# Swaps in an antibody Fv against a glutaredoxin domain

The target is a glutaredoxin domain-containing protein, or possibly one domain of it.

Target sequence: MLKLPIIKIYGANRCHKTQYYIHYFKSRNINFQFYDVEENEFYADELRNLYENRKLNFPTIVIGTKRLRNPKETEIGKELQKLTEK

Starting Fv: VH: QVQLVQSGAEVKKPGSSVKVSCKASGGSFSRHPISWVRQAPGQGLEWMGGILLIFDTVNYAQKFQGRVTITADESTSTAYMELSSLRSEDTAVYYCARDIEGDGIHGWSFEVWGQGTLVTVSS VL: AIRMTQSPSSVSASVGDRVTITCRASQGILDYVAWYQQKPGRAPKLLISTANKLQSGVPSRFSGGGSGRGFTLTISSLQLEDFATYYCQQDYSIPLTFGQGTKVEIK

Computed backbone of the complex, before any changes:
Amino acid sequence: MLKLPIIKIYGANRCHKTQYYIHYFKSRNINFQFYDVEENEFYADELRNLYENRKLNFPTIVIGTKRLRNPKETEIGKELQKLTEK
Amino acid sequence: QVQLVQSGAEVKKPGSSVKVSCKASGGSFSRHPISWVRQAPGQGLEWMGGILLIFDTVNYAQKFQGRVTITADESTSTAYMELSSLRSEDTAVYYCARDIEGDGIHGWSFEVWGQGTLVTVSS
Amino acid sequence: AIRMTQSPSSVSASVGDRVTITCRASQGILDYVAWYQQKPGRAPKLLISTANKLQSGVPSRFSGGGSGRGFTLTISSLQLEDFATYYCQQDYSIPLTFGQGTKVEIK
Repeated sequence: MLKLPIIKIYGANRCHKTQYYIHYFKSRNINFQFYDVEENEFYADELRNLYENRKLNFPTIVIGTKRLRNPKETEIGKELQKLTEK
Repeated sequence: QVQLVQSGAEVKKPGSSVKVSCKASGGSFSRHPISWVRQAPGQGLEWMGGILLIFDTVNYAQKFQGRVTITADESTSTAYMELSSLRSEDTAVYYCARDIEGDGIHGWSFEVWGQGTLVTVSS
Repeated sequence: AIRMTQSPSSVSASVGDRVTITCRASQGILDYVAWYQQKPGRAPKLLISTANKLQSGVPSRFSGGGSGRGFTLTISSLQLEDFATYYCQQDYSIPLTFGQGTKVEIK
């Protein structure tokens, strides 16, 4: 298995766009952590602290040092590919 | 480029069932949700449910739970919606709809619609 | 389910008029709203996604705005082909829901 940094998904369980990314990583056997910002104010504050304007824009996918707001599938693929090329 | 073509109009008796087909062409089939939306005469749009084959997920609106069955056949690129125990108020145009293949394919904003299938339930 | 409430239910307008339609969600949905145009006997057509993202081929006189719970669709200068019924739709959670529609009629 390729070594990947911890992948984080900030979103909401009831948000279908969040669910799509959860299924995306699960279907590829890629480990990730899911943080529900609607059910846990601590995770909501974590997401706010990722942005200077403190907006709760989700889903937000963190891959290594990159933060991707509601990314396209190709954006995720490019970031994952960068990690495997080292 | 992506097209959705639905089966023809149907006239049904109360208590029977109807199965409407939606054949997709152009682009990938299993990675895009296919939704069913109906519109009764003179009324608004109503989401009934949808299927996403790549994740084996089917979702139904509460109103139709137990009466609607949504399936798909990847080999023919065709989705189906079956509505049972038909009533006169089920008279409507039934649409299938999906997004367009490309970046941002995770959305349920309906960029492509079938032509609609009129189902008339007459007593 | 998230209720989407449109206003007005209808508007009577002339070519060249500015028309604004509002849509309000019963819960916060970020900017995950879409707008559709539907002409009689035709399937709906997507105009705007994600509150303000204009779809390819849609004239620039159409614009969208808002976030959270309140959203607008604006037609800056109404054309003959714009007389139709318009629907908002939340794209945040299942079940997906539409507003009840706004009919734009020629005066």

The site spans target helix residues, including H16, K17, Y20 and E73, and loop residues, including R14, F58 and N70. Numbering is sequential along each chain. All structures and outcomes come from computation, not from an assay. Each variant is built on and compared with the reference, the best design so far.

## Heavy-chain G104N + light-chain Y92K

Problem: Heavy-chain G104 grazes target K72. Light-chain Y92 packs against target R14, C15 and F58 and hydrogen-bonds to H16 and E38. Is this variant a worse predicted binder than the reference?

Solution: Yes, far worse, with no reliable pose. Lysine may miss the ring's packing and repel target R14.

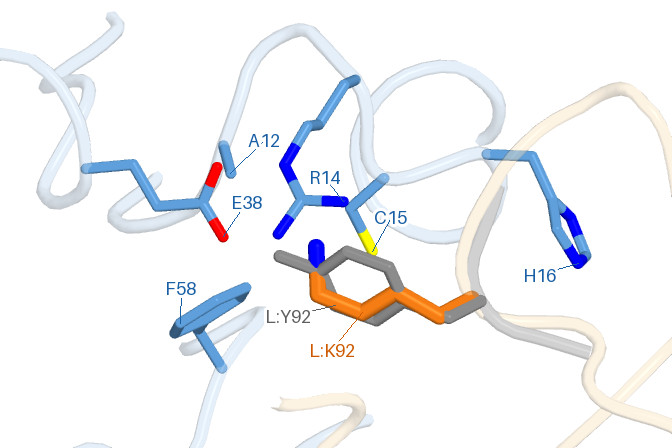
Light-chain Y92K, overlaid on the reference pose near target R14 and F58, with the old side chain gray, the new orange and target residues blue. These views use one predicted model apiece and draw its polar contacts as dashes; the text follows the consensus of the predictions, so the two can differ.

## Heavy-chain T57Y + light-chain Y92R

Problem: Heavy-chain T57 brushes target H23, and light-chain Y92 lies against target R14, C15 and F58. If we swap both, do we lose predicted affinity?

Solution: Yes, it falls sharply, and placement is uncertain. Again, positive charge beside target R14 is a suspect.

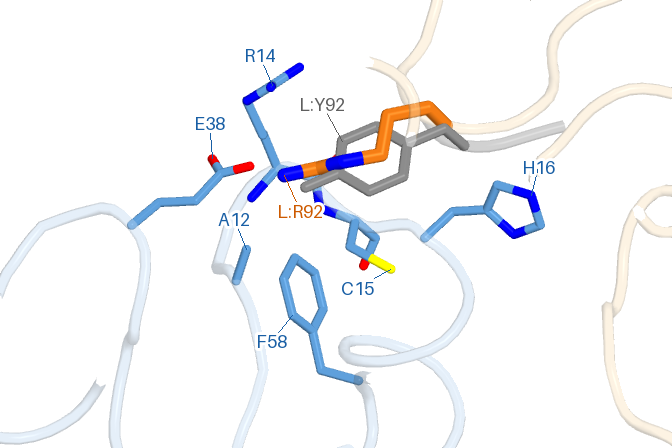
Light-chain Y92R, overlaid on the reference pose near target R14, E38 and F58.

## Light-chain Y32E + D91L

Problem: Light-chain Y32 packs against target K17 and hydrogen-bonds to the F58 backbone. Light-chain D91 hydrogen-bonds to target H16 and forms a salt bridge with K17. Do these swaps reduce computed affinity?

Solution: Yes, greatly, and no dependable pose emerges. Leucine cannot form the bridge, and the new glutamate apparently does not compensate.

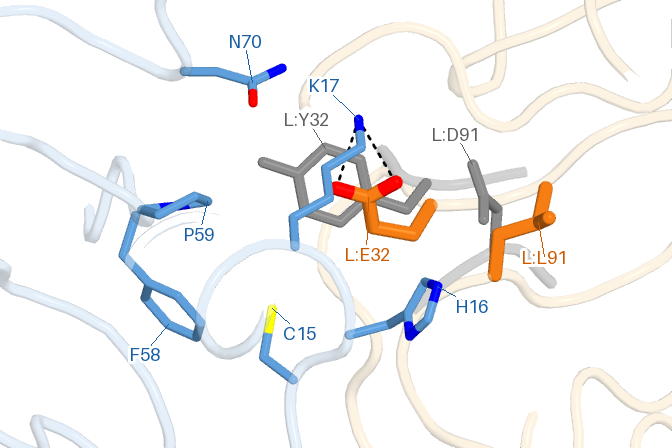
Light-chain Y32E + D91L with target H16, K17 and F58.

## Light-chain Y32F + D91F

Problem: The same two residues contact target H16, K17 and F58. With phenylalanine at both, is predicted binding worse?

Solution: Yes, much worse, without a trustworthy pose. Ring packing probably cannot replace the hydroxyl and carboxylate in this polar patch.

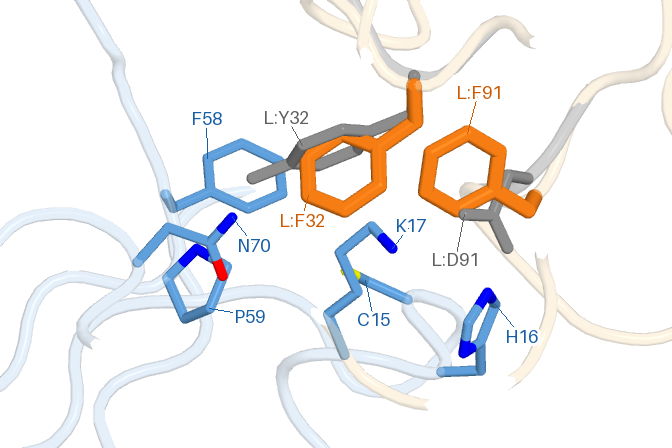
Light-chain Y32F + D91F, overlaid on the reference pose near target H16, K17 and F58.

## Heavy-chain E101Y + I105P

Problem: Heavy-chain E101 has no steady target contact, while heavy-chain I105 rests on target Y20. If we make these swaps, do we lose modelled affinity?

Solution: No, we gain it, and this variant becomes the reference. Heavy-chain P105 packs against target K17, Y20 and Y21, with a backbone hydrogen bond to K17. Heavy-chain H106 gains contacts with target P71 and K72, and light-chain Y32 a hydrogen bond to target N70. Proline may brace the loop against the helix, though heavy-chain Y101, still without steady contact, could help indirectly.

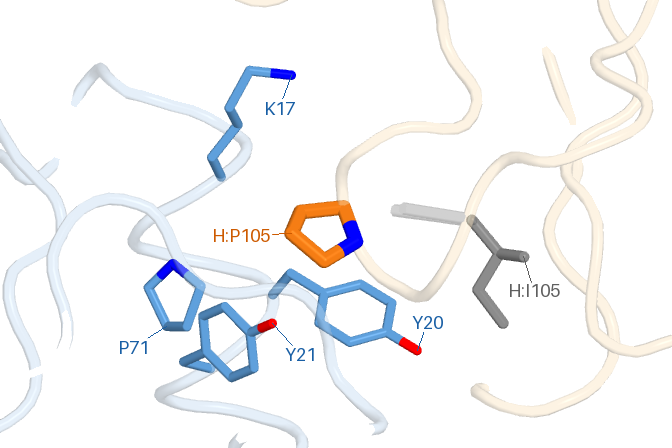
Heavy-chain I105P near target K17, Y20 and Y21, with the old binder overlaid on the new pose.

## Heavy-chain F55L + light-chain Y92H

Problem: Heavy-chain F55 packs against target Y20, H23 and Y24, and light-chain Y92 against target R14, C15 and F58. Do these swaps reduce predicted affinity?

Solution: Yes, severely, leaving the pose unresolved. Both replacements are smaller and may cover less of these aromatic surfaces.

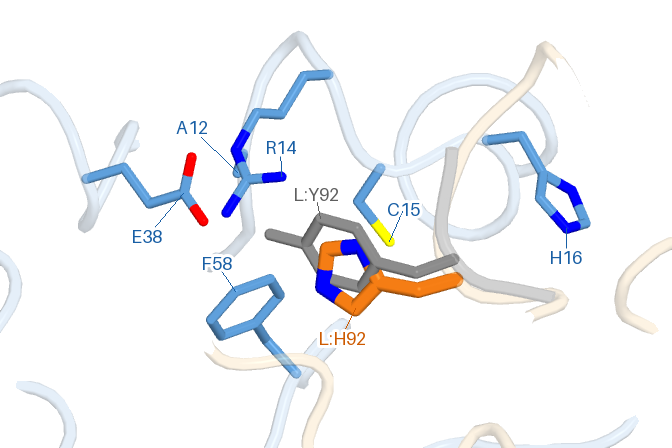
Light-chain Y92H, overlaid on the reference pose near target R14, C15 and F58.

## Light-chain Y92F + I94E

Problem: Besides packing, light-chain Y92 hydrogen-bonds to target E38. Light-chain I94 rests on target H16. Is this variant expected to bind worse?

Solution: No, it is predicted to bind better and becomes the reference. Light-chain F92 gives up the E38 bond but keeps its packing and backbone bond to target H16, which light-chain E94 also touches. Heavy-chain D103 gains a backbone bond with target E73 and heavy-chain W108 reaches target Y20, while contacts with target P71 and N70 are lost. The hydroxyl seems dispensable, and glutamate may suit the basic surroundings, but neither swap is isolated.

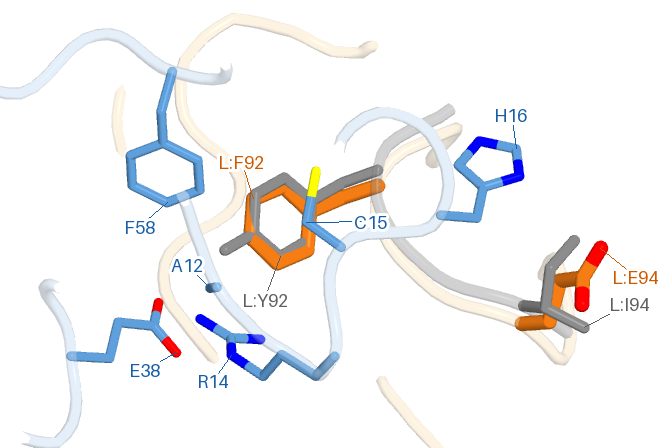
Light-chain Y92F + I94E with target R14, H16, E38 and F58.

## Heavy-chain P105A + light-chain F92L

Problem: Heavy-chain P105 sits against target K17, Y20 and Y21, and light-chain F92 against target R14, C15 and F58. If we shrink both, do we lose computed affinity?

Solution: Yes, a great deal. Both replacements keep their partners, and heavy-chain H106 gains a bond to target N70, but heavy-chain D103 loses hydrogen bonds to target E73 and T74. A looser loop or thinner packing could be responsible.

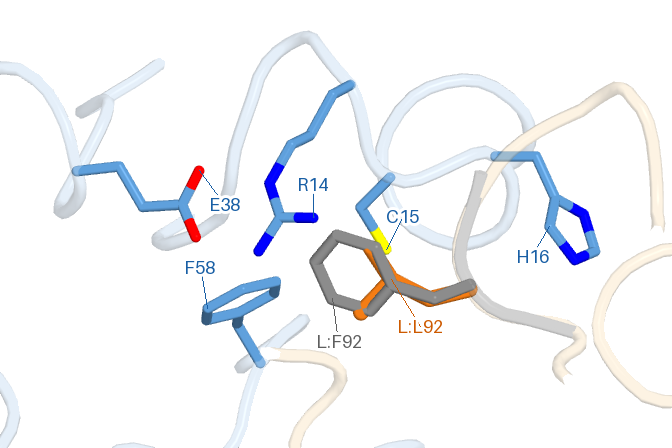
Light-chain F92L with target R14, C15 and F58.

## Heavy-chain G104R + P105A

Problem: Heavy-chain G104 skims target Y20, Y21 and E73, and heavy-chain P105 packs against target K17, Y20 and Y21. Do these swaps reduce modelled affinity?

Solution: Yes, steeply, with no convincing pose. Arginine may not fit, and losing proline may loosen the loop.

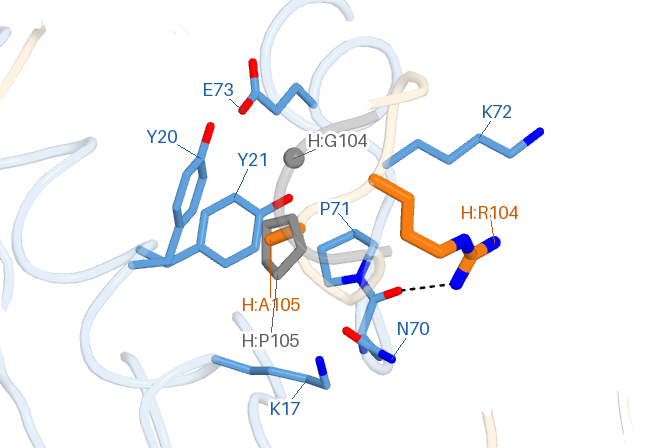
Heavy-chain G104R + P105A with target K17, Y20, Y21 and E73.

## Heavy-chain P105I + light-chain L30F

Problem: Heavy-chain P105, against target K17, Y20 and Y21, reverts to isoleucine. Light-chain L30 rests on target F58. Is predicted binding worse?

Solution: Yes, far worse. Light-chain F30 adds contact with target L56, but heavy-chain I105 has only a backbone bond to target N70, and heavy-chain D103 loses bonds to target E73 and T74. The heavy-chain loop appears to shift off the helix.

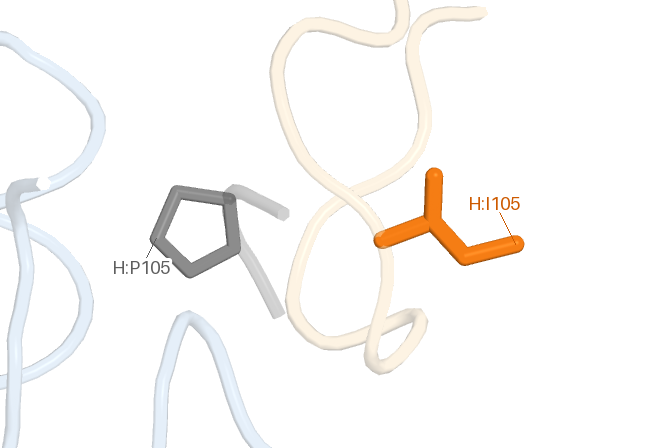
Heavy-chain P105I, with the old binder overlaid on the new pose and no target residue near enough to draw.

## Heavy-chain L52V + light-chain D91E

Problem: Heavy-chain L52 packs against target Y20, and light-chain D91 pairs with target H16 and K17. If we make these conservative swaps, do we lose predicted affinity?

Solution: Yes, it drops sharply, and the pose is unreliable. Glutamate keeps the charge but may overreach, or valine may fall short of Y20.

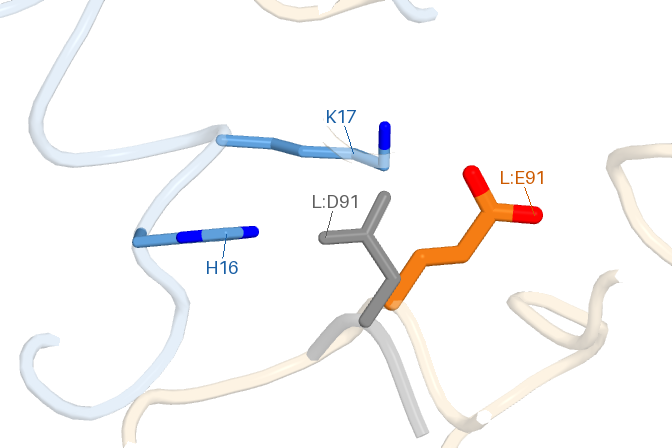
Light-chain D91E with target H16 and K17.

## Light-chain Y32F + D91Q

Problem: Light-chain Y32 bonds to the target F58 backbone, and light-chain D91 to target H16 and K17. Do these swaps reduce expected affinity?

Solution: Yes, heavily, with placement again uncertain. Glutamine is polar but cannot form a salt bridge, and phenylalanine lacks the hydroxyl; either may matter.

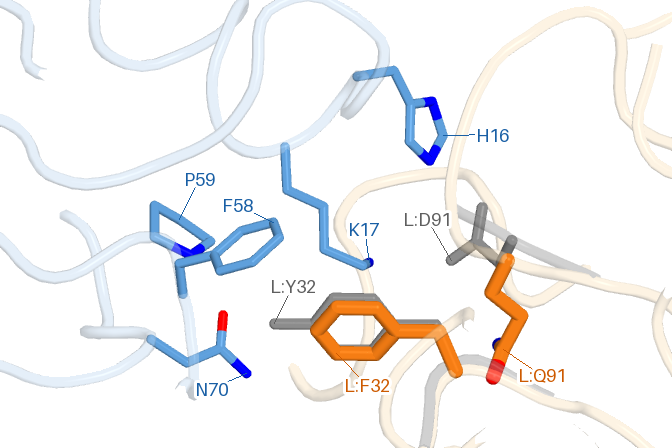
Light-chain Y32F + D91Q, overlaid on the reference pose near target H16, K17 and F58.

## Heavy-chain D103H + light-chain L30F

Problem: Heavy-chain D103 touches target K72 and hydrogen-bonds to E73 and T74. Light-chain L30 lies on target F58. Is this variant a worse predicted binder?

Solution: Yes, by a wide margin. Light-chain F30 also reaches target E38 and L56, but heavy-chain H103 touches only target N70, and heavy-chain P105 leaves target Y21. Histidine probably cannot reproduce aspartate's compact hydrogen-bond network.

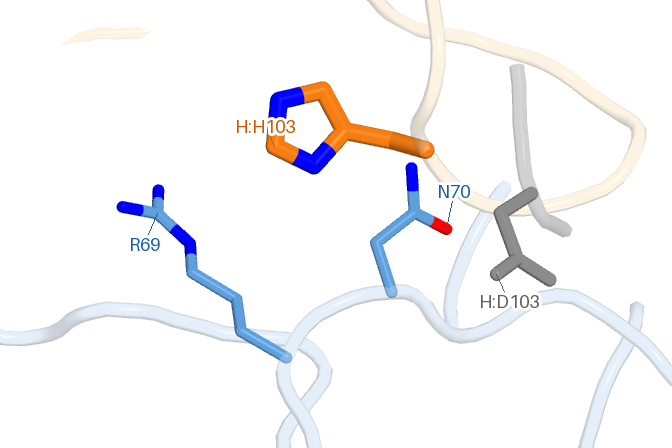
Heavy-chain D103H near target R69 and N70, with the old binder overlaid on the new pose.

## Light-chain L30Y + S93N

Problem: Light-chain L30 packs against target F58, and light-chain S93 hydrogen-bonds to the target R14 backbone. If we enlarge both, do we lose modelled affinity?

Solution: Yes, it falls a long way. Yet both contacts persist, and light-chain Y30 adds a hydrogen bond to target E38. The contacts do not explain this loss.

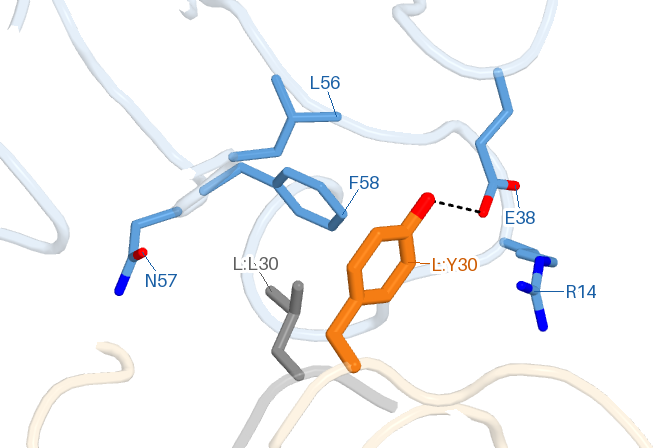
Light-chain L30Y with target E38, L56 and F58.

## Heavy-chain G104D + light-chain G28P

Problem: Heavy-chain G104 lightly touches target Y20, Y21 and E73. The light-chain G28 backbone hydrogen-bonds to target R14. Do these swaps reduce computed affinity?

Solution: Yes, greatly, and no clear pose remains. Aspartate may crowd the tyrosines or repel E73, and proline may distort the light-chain loop.

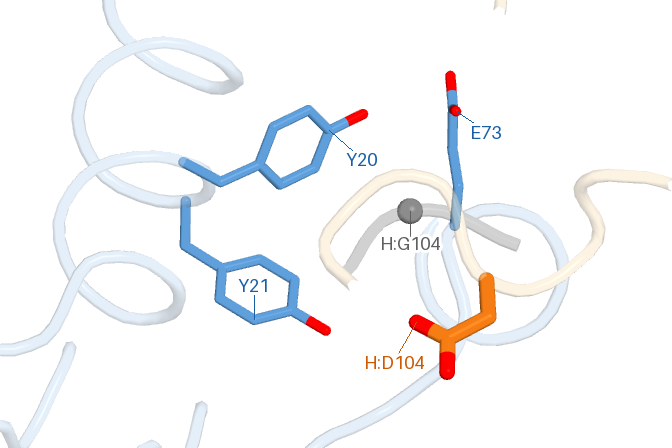
Heavy-chain G104D with target Y20, Y21 and E73.

## What this target wants

The overall best carries heavy-chain E101Y + I105P and light-chain Y92F + I94E. It is predicted to bind far better than the start, with a confidently modelled interface.

Final Fv: VH: QVQLVQSGAEVKKPGSSVKVSCKASGGSFSRHPISWVRQAPGQGLEWMGGILLIFDTVNYAQKFQGRVTITADESTSTAYMELSSLRSEDTAVYYCARDIYGDGPHGWSFEVWGQGTLVTVSS VL: AIRMTQSPSSVSASVGDRVTITCRASQGILDYVAWYQQKPGRAPKLLISTANKLQSGVPSRFSGGGSGRGFTLTISSLQLEDFATYYCQQDFSEPLTFGQGTKVEIK

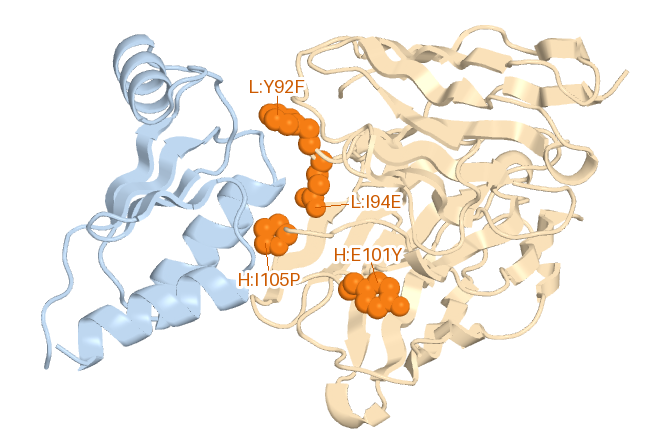
The final complex, with the target pale blue, the binder pale orange and side chains that differ from the start as orange spheres.

Because every variant pairs two swaps, single-position preferences are inferences.

In the heavy chain, the predictions favor a short acid at 103 to bond with target E73 and T74, glycine at 104, and proline at 105 against target K17, Y20 and Y21. Hydrophobic heavy-chain L52, F55 and W108 cover target Y20 and its neighbors.

In the light chain, they favor aspartate at 91 for target H16 and K17, tyrosine at 32 for target K17 and the F58 backbone, and phenylalanine or tyrosine at 92 against target R14, C15 and F58. Glutamate fits at 94.

They disfavor side chains at heavy-chain 104, basic or smaller residues at light-chain 92, any tested replacement of light-chain D91, and rings at light-chain 30, even when these add contacts.